# Fitting a nanobody to phosphoenolpyruvate guanylyltransferase

A helix glutamate, hydrogen-bonded to serines from the binder, stands out at this site on bacterial phosphoenolpyruvate guanylyltransferase. Nearby lie other acidic residues, a methionine and an accessible strand edge.

Target sequence: MNIWAIIPVKPLRDSKSRISHILSGDERAELTSYLMGRTIDVLSEVMAISRTLVVSRDPAALKIARQHGASTYGETEKQDLNLALTRASHIAAAQKANCVLVLPSDLPLLTVEDVEMMVDVASPAVRDGKSGYHFAGRYMVICTDQSAEGTNALLICPPTGFSFQYGPDSFRQHLAEAERLGMSKRIVYAAGIEFDIDTEEDWKAYQALQPQSILTN

Starting nanobody: QVQLVESGGGSVQAGGSLRLSCAASGNTFSIYAMGWFRQAPGKEREGVAALYRLSGSTYYADSVKGRFTVSLDNAKNTVYLQMNSLKPEDTALYYCAALVYIISEETGGVRPKYYWGQGTQVTVSA

Predicted complex (target, then binder):
Amino acid sequence: MNIWAIIPVKPLRDSKSRISHILSGDERAELTSYLMGRTIDVLSEVMAISRTLVVSRDPAALKIARQHGASTYGETEKQDLNLALTRASHIAAAQKANCVLVLPSDLPLLTVEDVEMMVDVASPAVRDGKSGYHFAGRYMVICTDQSAEGTNALLICPPTGFSFQYGPDSFRQHLAEAERLGMSKRIVYAAGIEFDIDTEEDWKAYQALQPQSILTN
Amino acid sequence: QVQLVESGGGSVQAGGSLRLSCAASGNTFSIYAMGWFRQAPGKEREGVAALYRLSGSTYYADSVKGRFTVSLDNAKNTVYLQMNSLKPEDTALYYCAALVYIISEETGGVRPKYYWGQGTQVTVSA
Repeated sequence: MNIWAIIPVKPLRDSKSRISHILSGDERAELTSYLMGRTIDVLSEVMAISRTLVVSRDPAALKIARQHGASTYGETEKQDLNLALTRASHIAAAQKANCVLVLPSDLPLLTVEDVEMMVDVASPAVRDGKSGYHFAGRYMVICTDQSAEGTNALLICPPTGFSFQYGPDSFRQHLAEAERLGMSKRIVYAAGIEFDIDTEEDWKAYQALQPQSILTN
Repeated sequence: QVQLVESGGGSVQAGGSLRLSCAASGNTFSIYAMGWFRQAPGKEREGVAALYRLSGSTYYADSVKGRFTVSLDNAKNTVYLQMNSLKPEDTALYYCAALVYIISEETGGVRPKYYWGQGTQVTVSA
């Protein structure tokens, strides 16, 4: 399999705005940088992920991504997320990727096992029980967040022809797009994907799981 | 249902080698990864090595990289752990694990589930 991971990243100082009352802009940038690097490192351990592409207009984010071995795509202006993902998916397809895996940079509990599960569930061999591995037809594998409203992982095969629906209620909107396209689909439930740091409550929950500073790992 | 049967544990002097085996039976088609965990007395269970069936990816804990090798015989549904250059710190109860898909008939969602062996003791003397 030849999967490109795509990680869209907001400017580092603009990230995690919902916790700006407890973390400064510098602190949020440090957290976002750490989580992005960790996410890239996890993806680098997964053989089926042939490339990780970080998409951002922030040169600092792009520099950190390159330091962790990711490819980068610099946006020249603020863009709609769904358009940026569509463009990245076309780049992946032009370079012979079979699938794209869209992940945010802020999944602090993400594991190699979580990514391998997304890949395995997409495999026709797992689905059909037949010998050999191939990607026939169109597939979507999706994992939502803890509130079952957003989308914290999205794997699509082939990379193009899918209309990304990030935004309000994106979990249901992505399921509807898969139905519109007649895609085979699987929903995955994985704690390391479902948990993200978005609110003060998420930050406190994460710190309770990590009595030592997360920035020393 | 998946059943796991481990073998190959025992006692060895530091610097020695052991090979653990774990044979899976039952609904083995639904296994997407097999691997090894260990638990030393008074410590939490930790992942040691895993092999992902479809991708072929392998994973190793930092403490065992370069010394341990995980491999899979698909025809026998058997995972192996070759342990070389053993240290007293490797002394633990070693568990085989299989990660399977559980498909909810109510939601159609897919969840991971671990199946575990009974464990086999590895003791490394100084």

Every structure and outcome here comes from computational prediction, not measurement. Numbering is sequential along each chain and follows no antibody scheme.

The glutamate is target Glu116, and its partners are Ser55 and Ser57 in the binder's CDR2 loop. In CDR3, Val110 pairs its backbone with target Ile187 and Tyr189. Mutations are always in the binder, and each candidate is built from and compared with the baseline, the best design so far.

## Candidate 1

Do glycine in place of Tyr52, leucine in place of Arg53, lysine in place of Ser55 and isoleucine in place of Arg111 improve predicted binding?

No, they are a regression. In the baseline, Tyr52 rests on target Glu113 and Glu116, Ser55 bonds to Glu116, and Arg111 lies against target Tyr189. The candidate has no reliable pose. Stripping away a ring and a hydroxyl may undermine CDR2, but no single mutation can be blamed.

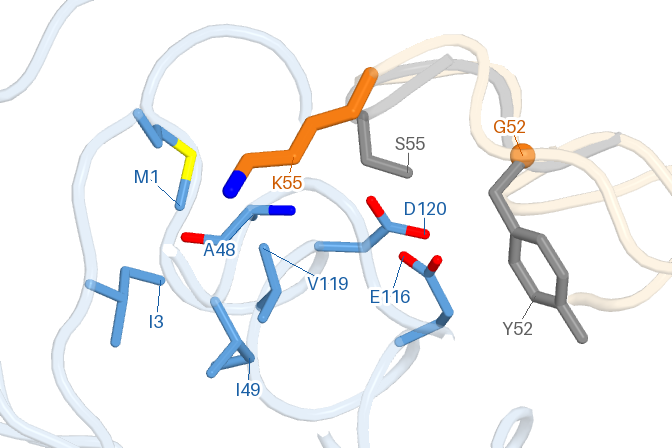
Lys55 and Gly52 are laid onto the baseline pose near target Glu116 and Asp120, with old side chains gray, new ones orange and target residues blue. Each close-up shows one of several predicted models, with close polar atoms joined by dashes; the text counts only contacts that most of the models share.

## Candidate 2

In the model, does phenylalanine in place of Tyr52 tighten or loosen the complex?

It tightens it greatly, setting a new baseline. Both rings sit against target Glu113 and Glu116, so the contacts do not explain the gain. Possibly the tyrosine hydroxyl is costly to bury without a hydrogen bond.

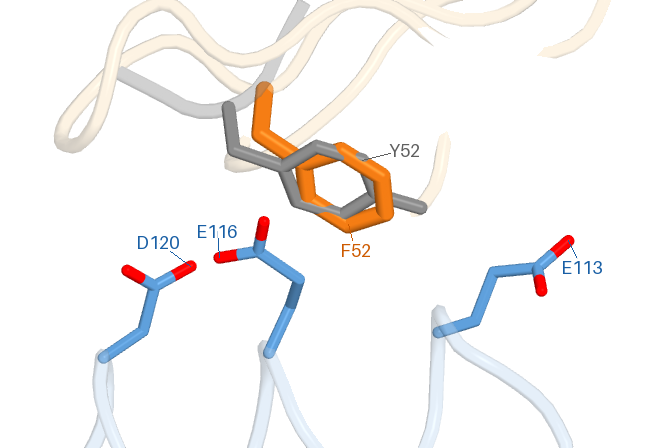
Phenylalanine replaces Tyr52 beside target Glu113, Glu116 and Asp120.

## Candidate 3

What is the predicted outcome of leucine in place of Ser57, phenylalanine in place of Tyr59, tyrosine in place of Leu99 and valine in place of Ile103?

A large reduction in predicted binding. Ser57 and Tyr59 both hydrogen-bond to target Glu116, and their replacements lack the necessary hydroxyls. That is a plausible cause, although the candidate's placement is too uncertain to confirm it.

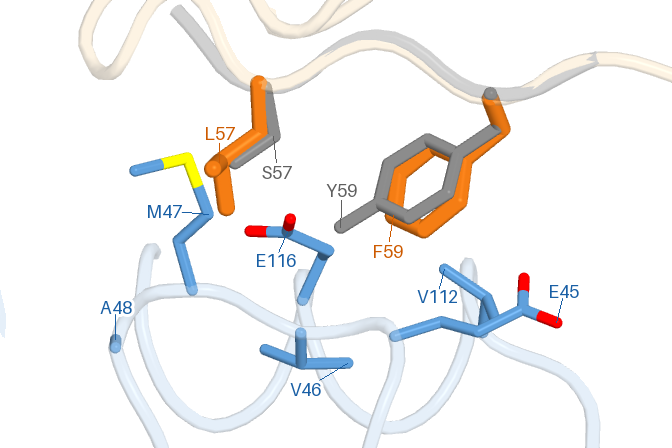
Phe59 and Leu57 are overlaid on the baseline pose near target Glu45 and Glu116.

## Candidate 4

Briefly, what do aspartate in place of Ser55, tryptophan in place of Leu99, proline in place of Ile103 and isoleucine in place of Gly109 do to modelled binding?

They impair it severely. The nanobody docks differently: position 55 leaves target Glu116 for His90 and Gly161, and position 99 leaves target Glu113 for Arg87. Repulsion between the new aspartate and Glu116 may contribute, as may the added bulk in CDR3.

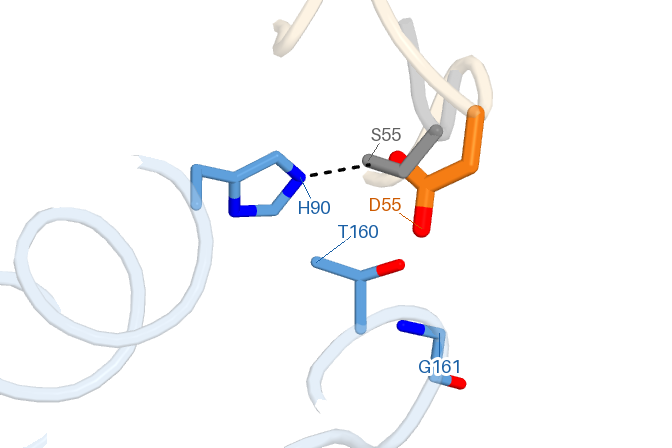
Aspartate replaces Ser55 near target His90 and Gly161, with the old binder laid onto the new pose.

## Candidate 5

True or false: arginine in place of Ser57, with serine in place of Tyr101, is expected to favor binding.

False; the pair is expected to disfavor it strongly. Tyr101 covers target Met117 and Val121 and hydrogen-bonds to Asp120, a reach serine cannot match. Arginine may also be too long to take over Ser57's bond to target Glu116. No dependable pose emerges.

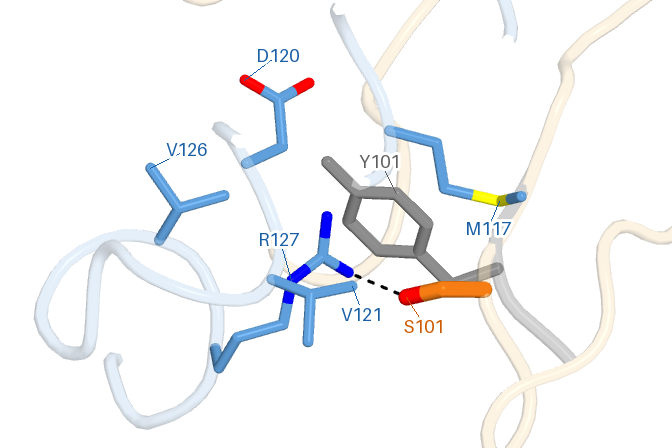
Serine replaces Tyr101 near target Met117, Asp120 and Val121.

## Candidate 6

With asparagine in place of Ser55 and isoleucine in place of Tyr59, is the nanobody a stronger predicted binder?

No, a much weaker one. Both mutations remove hydroxyls that bond to target Glu116, and isoleucine also gives up the ring lying on target Glu45 and Val112. These losses may be why the model cannot settle on a placement.

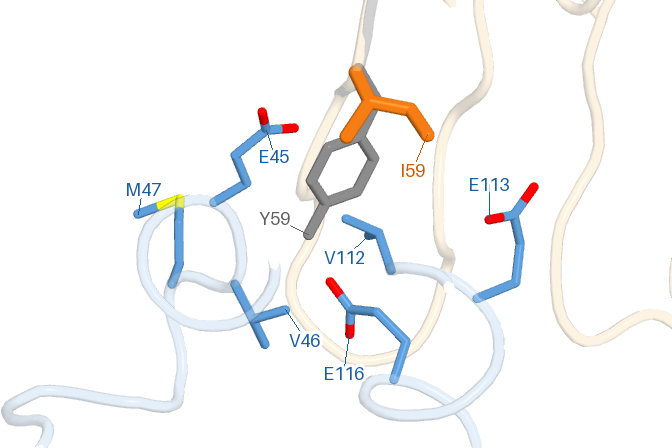
Isoleucine in place of Tyr59 is superimposed on the baseline pose near target Glu45, Val112 and Glu116.

## Candidate 7

Do aspartate in place of Gly109 and arginine in place of Pro112 represent an improvement in predicted binding?

Yes, and both are carried forward. Asp109 rests on target Ile187 and Tyr189, which glycine only grazed. Arg112 keeps proline's contact with target Met117, adding a salt bridge to Asp114 and a hydrogen bond to the Glu113 backbone. Positive charge suits this acidic helix, but either mutation could supply the gain.

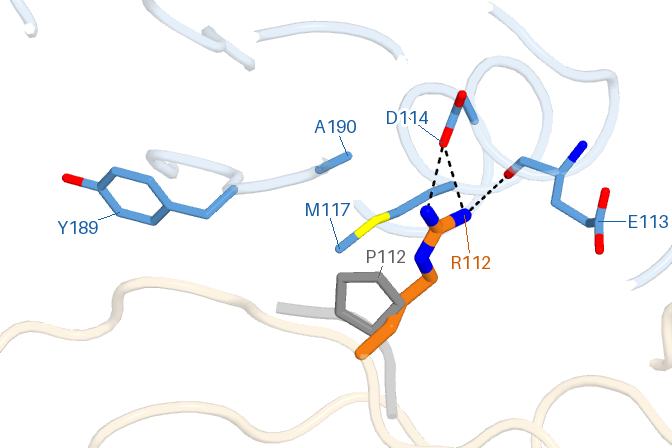
Arginine replaces Pro112 beside target Glu113, Asp114 and Met117.

## Candidate 8

Do isoleucine in place of Tyr59, arginine in place of Tyr101, tyrosine in place of Ile103 and methionine in place of Arg112 tighten or loosen the modelled complex?

They loosen it greatly. Tyr59, Tyr101 and Arg112 make polar bonds to target Glu116, Asp120 and Asp114, respectively. Replacing them together probably weakens the hold along the helix, though there is no trustworthy pose to inspect.

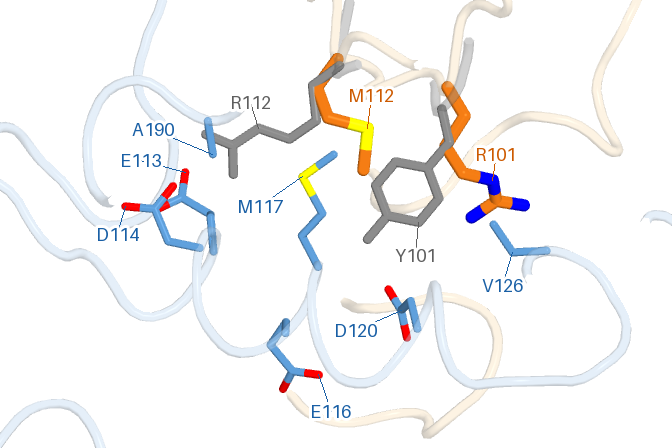
Arg101 and Met112 are laid onto the baseline pose near target Asp114, Met117 and Asp120.

## Candidate 9

What happens to predicted binding with valine in place of Ser57?

It falls steeply, and the pose becomes uncertain. Valine cannot reproduce serine's hydrogen bond to target Glu116 and would put a branched, nonpolar group beside the carboxylate. This lone mutation suggests that the small hydroxyl matters.

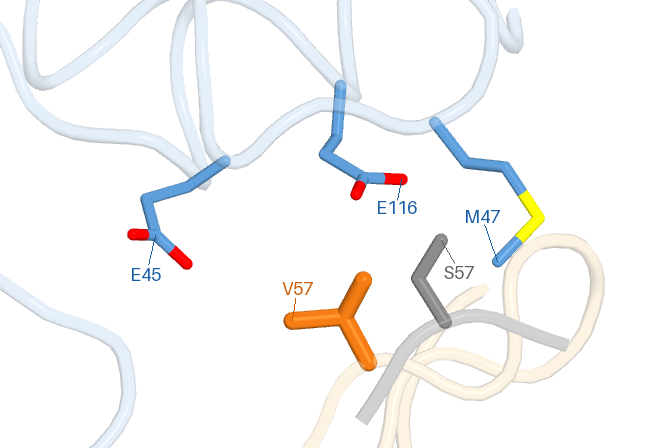
Valine replaces Ser57 near target Glu45, Met47 and Glu116.

## Candidate 10

In brief, how does asparagine in place of Tyr59 affect computed binding?

It impairs it badly. Asparagine still touches target Val112 but loses Glu45 and the hydrogen bond to Glu116, presumably because it is too short. The pose shifts, and a new salt bridge from binder Glu105 to target Arg186 does not compensate.

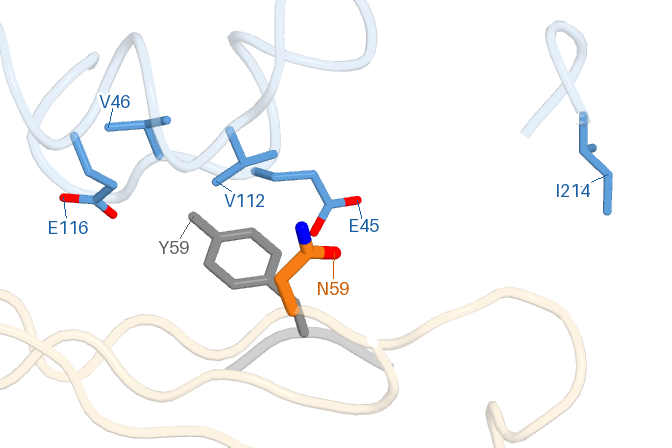
Asparagine replaces Tyr59 near target Glu45, Val112 and Glu116.

## Candidate 11

True or false: relative to the baseline, serine in place of Arg112 favors predicted binding.

False; it is strongly unfavorable in the model. Serine lacks the charge and reach with which arginine engages target Asp114 and the Glu113 backbone. This baseline may depend on those bonds, since the candidate cannot be placed reliably.

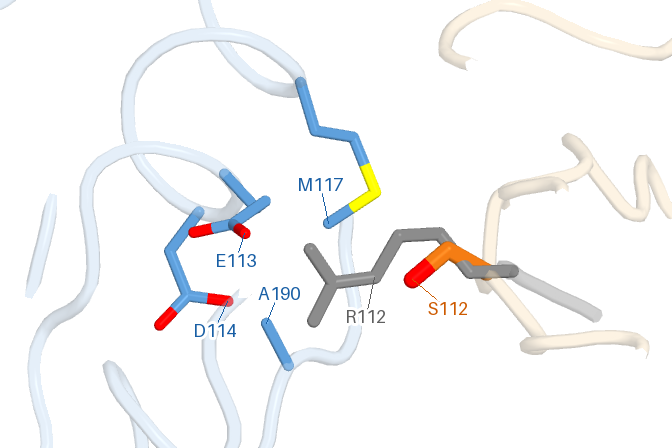
Serine replaces Arg112 near target Glu113, Asp114 and Met117.

## Candidate 12

Does leucine in place of Phe52 make a stronger predicted binder?

No, a far weaker one. Leucine keeps contact with target Glu116 but loses Glu113. As the pose shifts, binder Tyr59 loses its packing on target Glu45 and Val112 and its bond to Glu116. The flat phenyl ring may therefore help position its CDR2 neighbors.

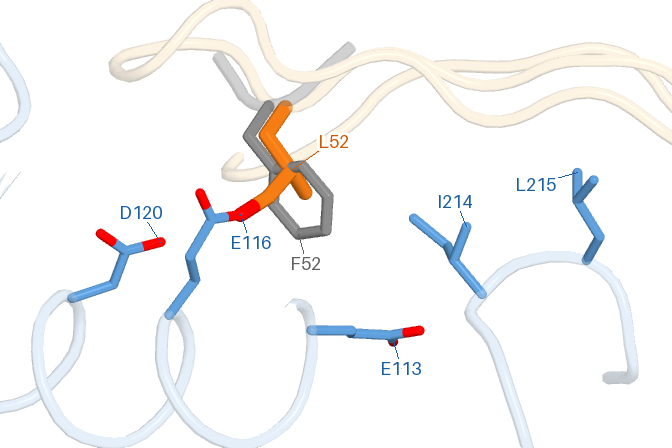
Leucine replaces Phe52 near target Glu113, Glu116 and Leu215.

## Candidate 13

Is arginine in place of Tyr32 an improvement in modelled binding?

Yes, and it joins the baseline. This CDR1 position trades contact with target Val126 for a salt bridge to Asp120, so complementary charge is the likely benefit. Elsewhere, binder Tyr101 and Ile103 gain contact with target Val121 and Arg186, respectively, and binder Gly108 moves its backbone bond from target Arg186 to Ile187.

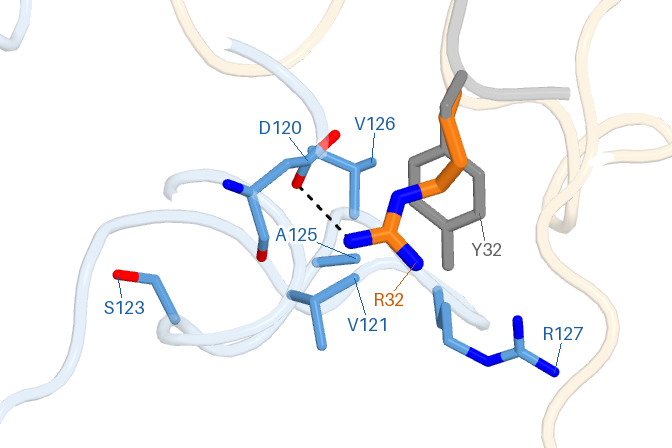
Arginine replaces Tyr32 near target Asp120 and Val126.

## Candidate 14

Does the modelled complex tighten or loosen with asparagine in place of Tyr59, valine in place of Leu99, lysine in place of Glu105 and phenylalanine in place of Arg112?

It loosens sharply. In a shifted pose, Asn59 bonds to target Glu45 and misses Glu116. Phe112 finds nonpolar contacts but forfeits arginine's salt bridges to target Glu113 and Asp114. Asn59 is damaging alone in candidate 10, making it a likely contributor.

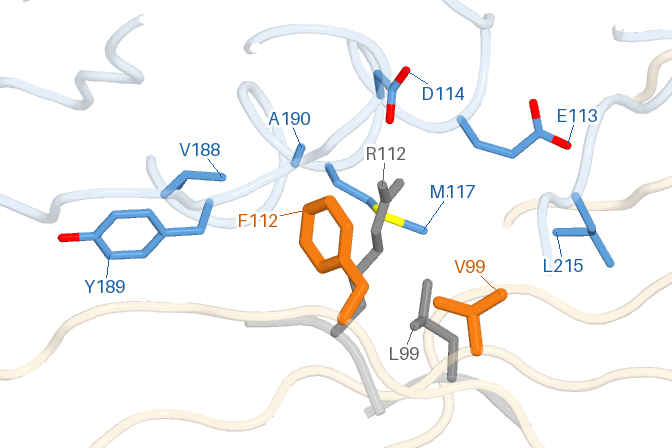
Phenylalanine replaces Arg112 and valine replaces Leu99 near target Glu113, Met117 and Val188.

## Candidate 15

What is the expected binding outcome of phenylalanine in place of Arg32, aspartate in place of Ile102, serine in place of Thr107 and serine in place of Arg112?

A large reduction, with no credible pose. The arginines that pair with target Asp120, Glu113 and Asp114 disappear while a negative charge is added. Poorer charge matching with the acidic helix is a reasonable inference.

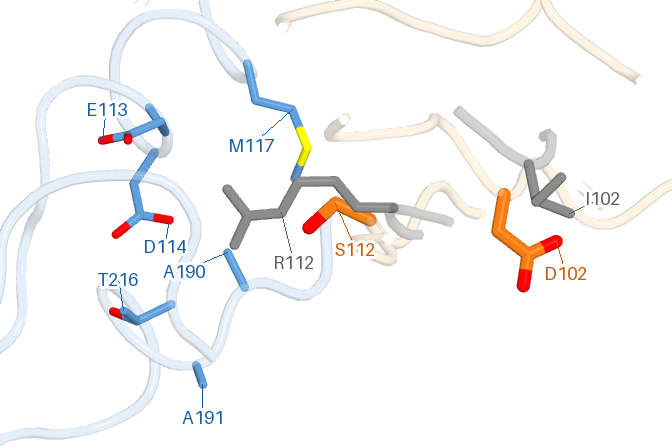
Serine replaces Arg112 and aspartate replaces Ile102, shown with target Glu113, Asp114 and Met117.

## Candidate 16

Briefly, how does predicted binding respond to valine in place of Leu54, phenylalanine in place of Tyr59, isoleucine in place of Val110 and asparagine in place of Tyr114?

It suffers greatly. Val110 nestles among target Met117, Val121, Arg186 and Val188, where isoleucine might be crowded. The tyrosine hydroxyls that bond to target Glu116 and Glu113 also vanish. With the pose unresolved, these explanations remain tentative.

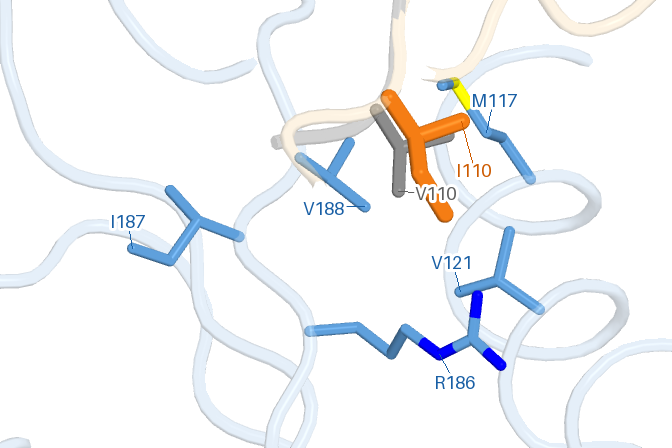
Isoleucine replaces Val110 among target Met117, Val121, Arg186 and Val188.

## Candidate 17

True or false: isoleucine in place of Leu54, asparagine in place of Ser104, aspartate in place of Glu105 and serine in place of Arg112 together favor predicted binding.

True, and all are kept. Position 54 moves from target Gly132 and Tyr133 onto Asp120. Asp105 forms a salt bridge with target Arg186, whereas glutamate had no stable partner, and position 104 still has none. Ser112 retains target Met117 but loses arginine's salt bridges. Since that mutation alone is harmful in candidate 11, the accompanying changes may offset its cost.

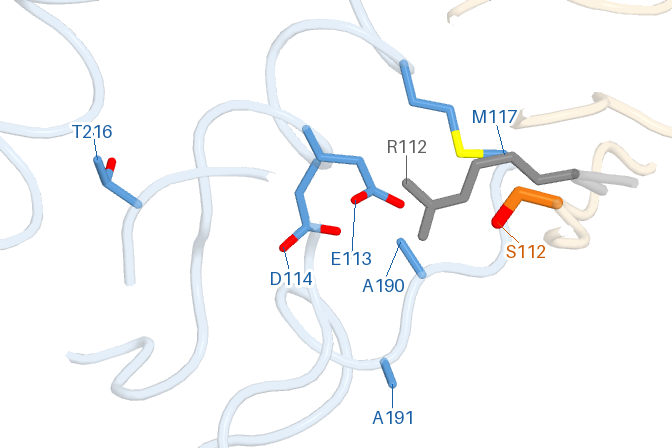
Serine replaces Arg112 beside target Glu113, Asp114 and Met117.

## What the predictions favor

Candidate 17 is the best design overall, with a confidently modelled interface and far better predicted binding than the start.

Final sequence: QVQLVESGGGSVQAGGSLRLSCAASGNTFSIRAMGWFRQAPGKEREGVAALFRISGSTYYADSVKGRFTVSLDNAKNTVYLQMNSLKPEDTALYYCAALVYIINDETGDVRSKYYWGQGTQVTVSA

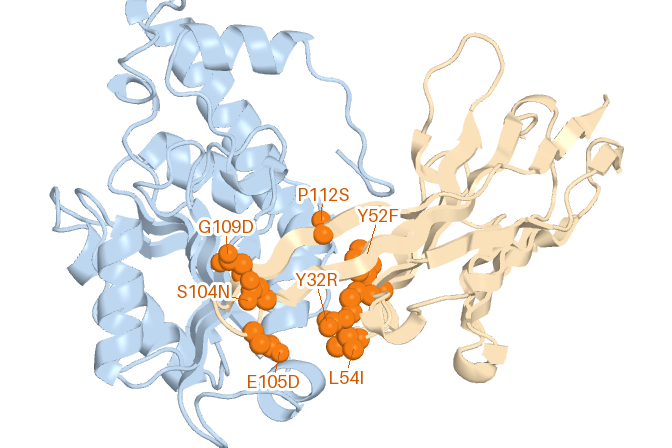
The final complex shows the target in pale blue and the binder in pale orange, with side chains that differ from the start as orange spheres.

Around target Glu116, the predictions favor a phenyl ring at binder position 52, small hydroxyls at 55 and 57, and tyrosine at 59. Single mutations support the choices at 52, 57 and 59, while Ser55 changes only in combinations.

They also favor arginine at 32, facing target Asp120. The best design keeps binder Tyr101 and Val110 over target Met117 and Val121, with the CDR3 backbone paired to the target strand. Binder Ile54, Asp109 and Asp105, the last opposite target Arg186, belong to favorable combinations, though their individual worth is unknown.

The predictions argue against a nonaromatic residue at 52, a nonpolar one at 57 or a shorter one at 59, and against giving up arginine at 112 without compensating contacts elsewhere.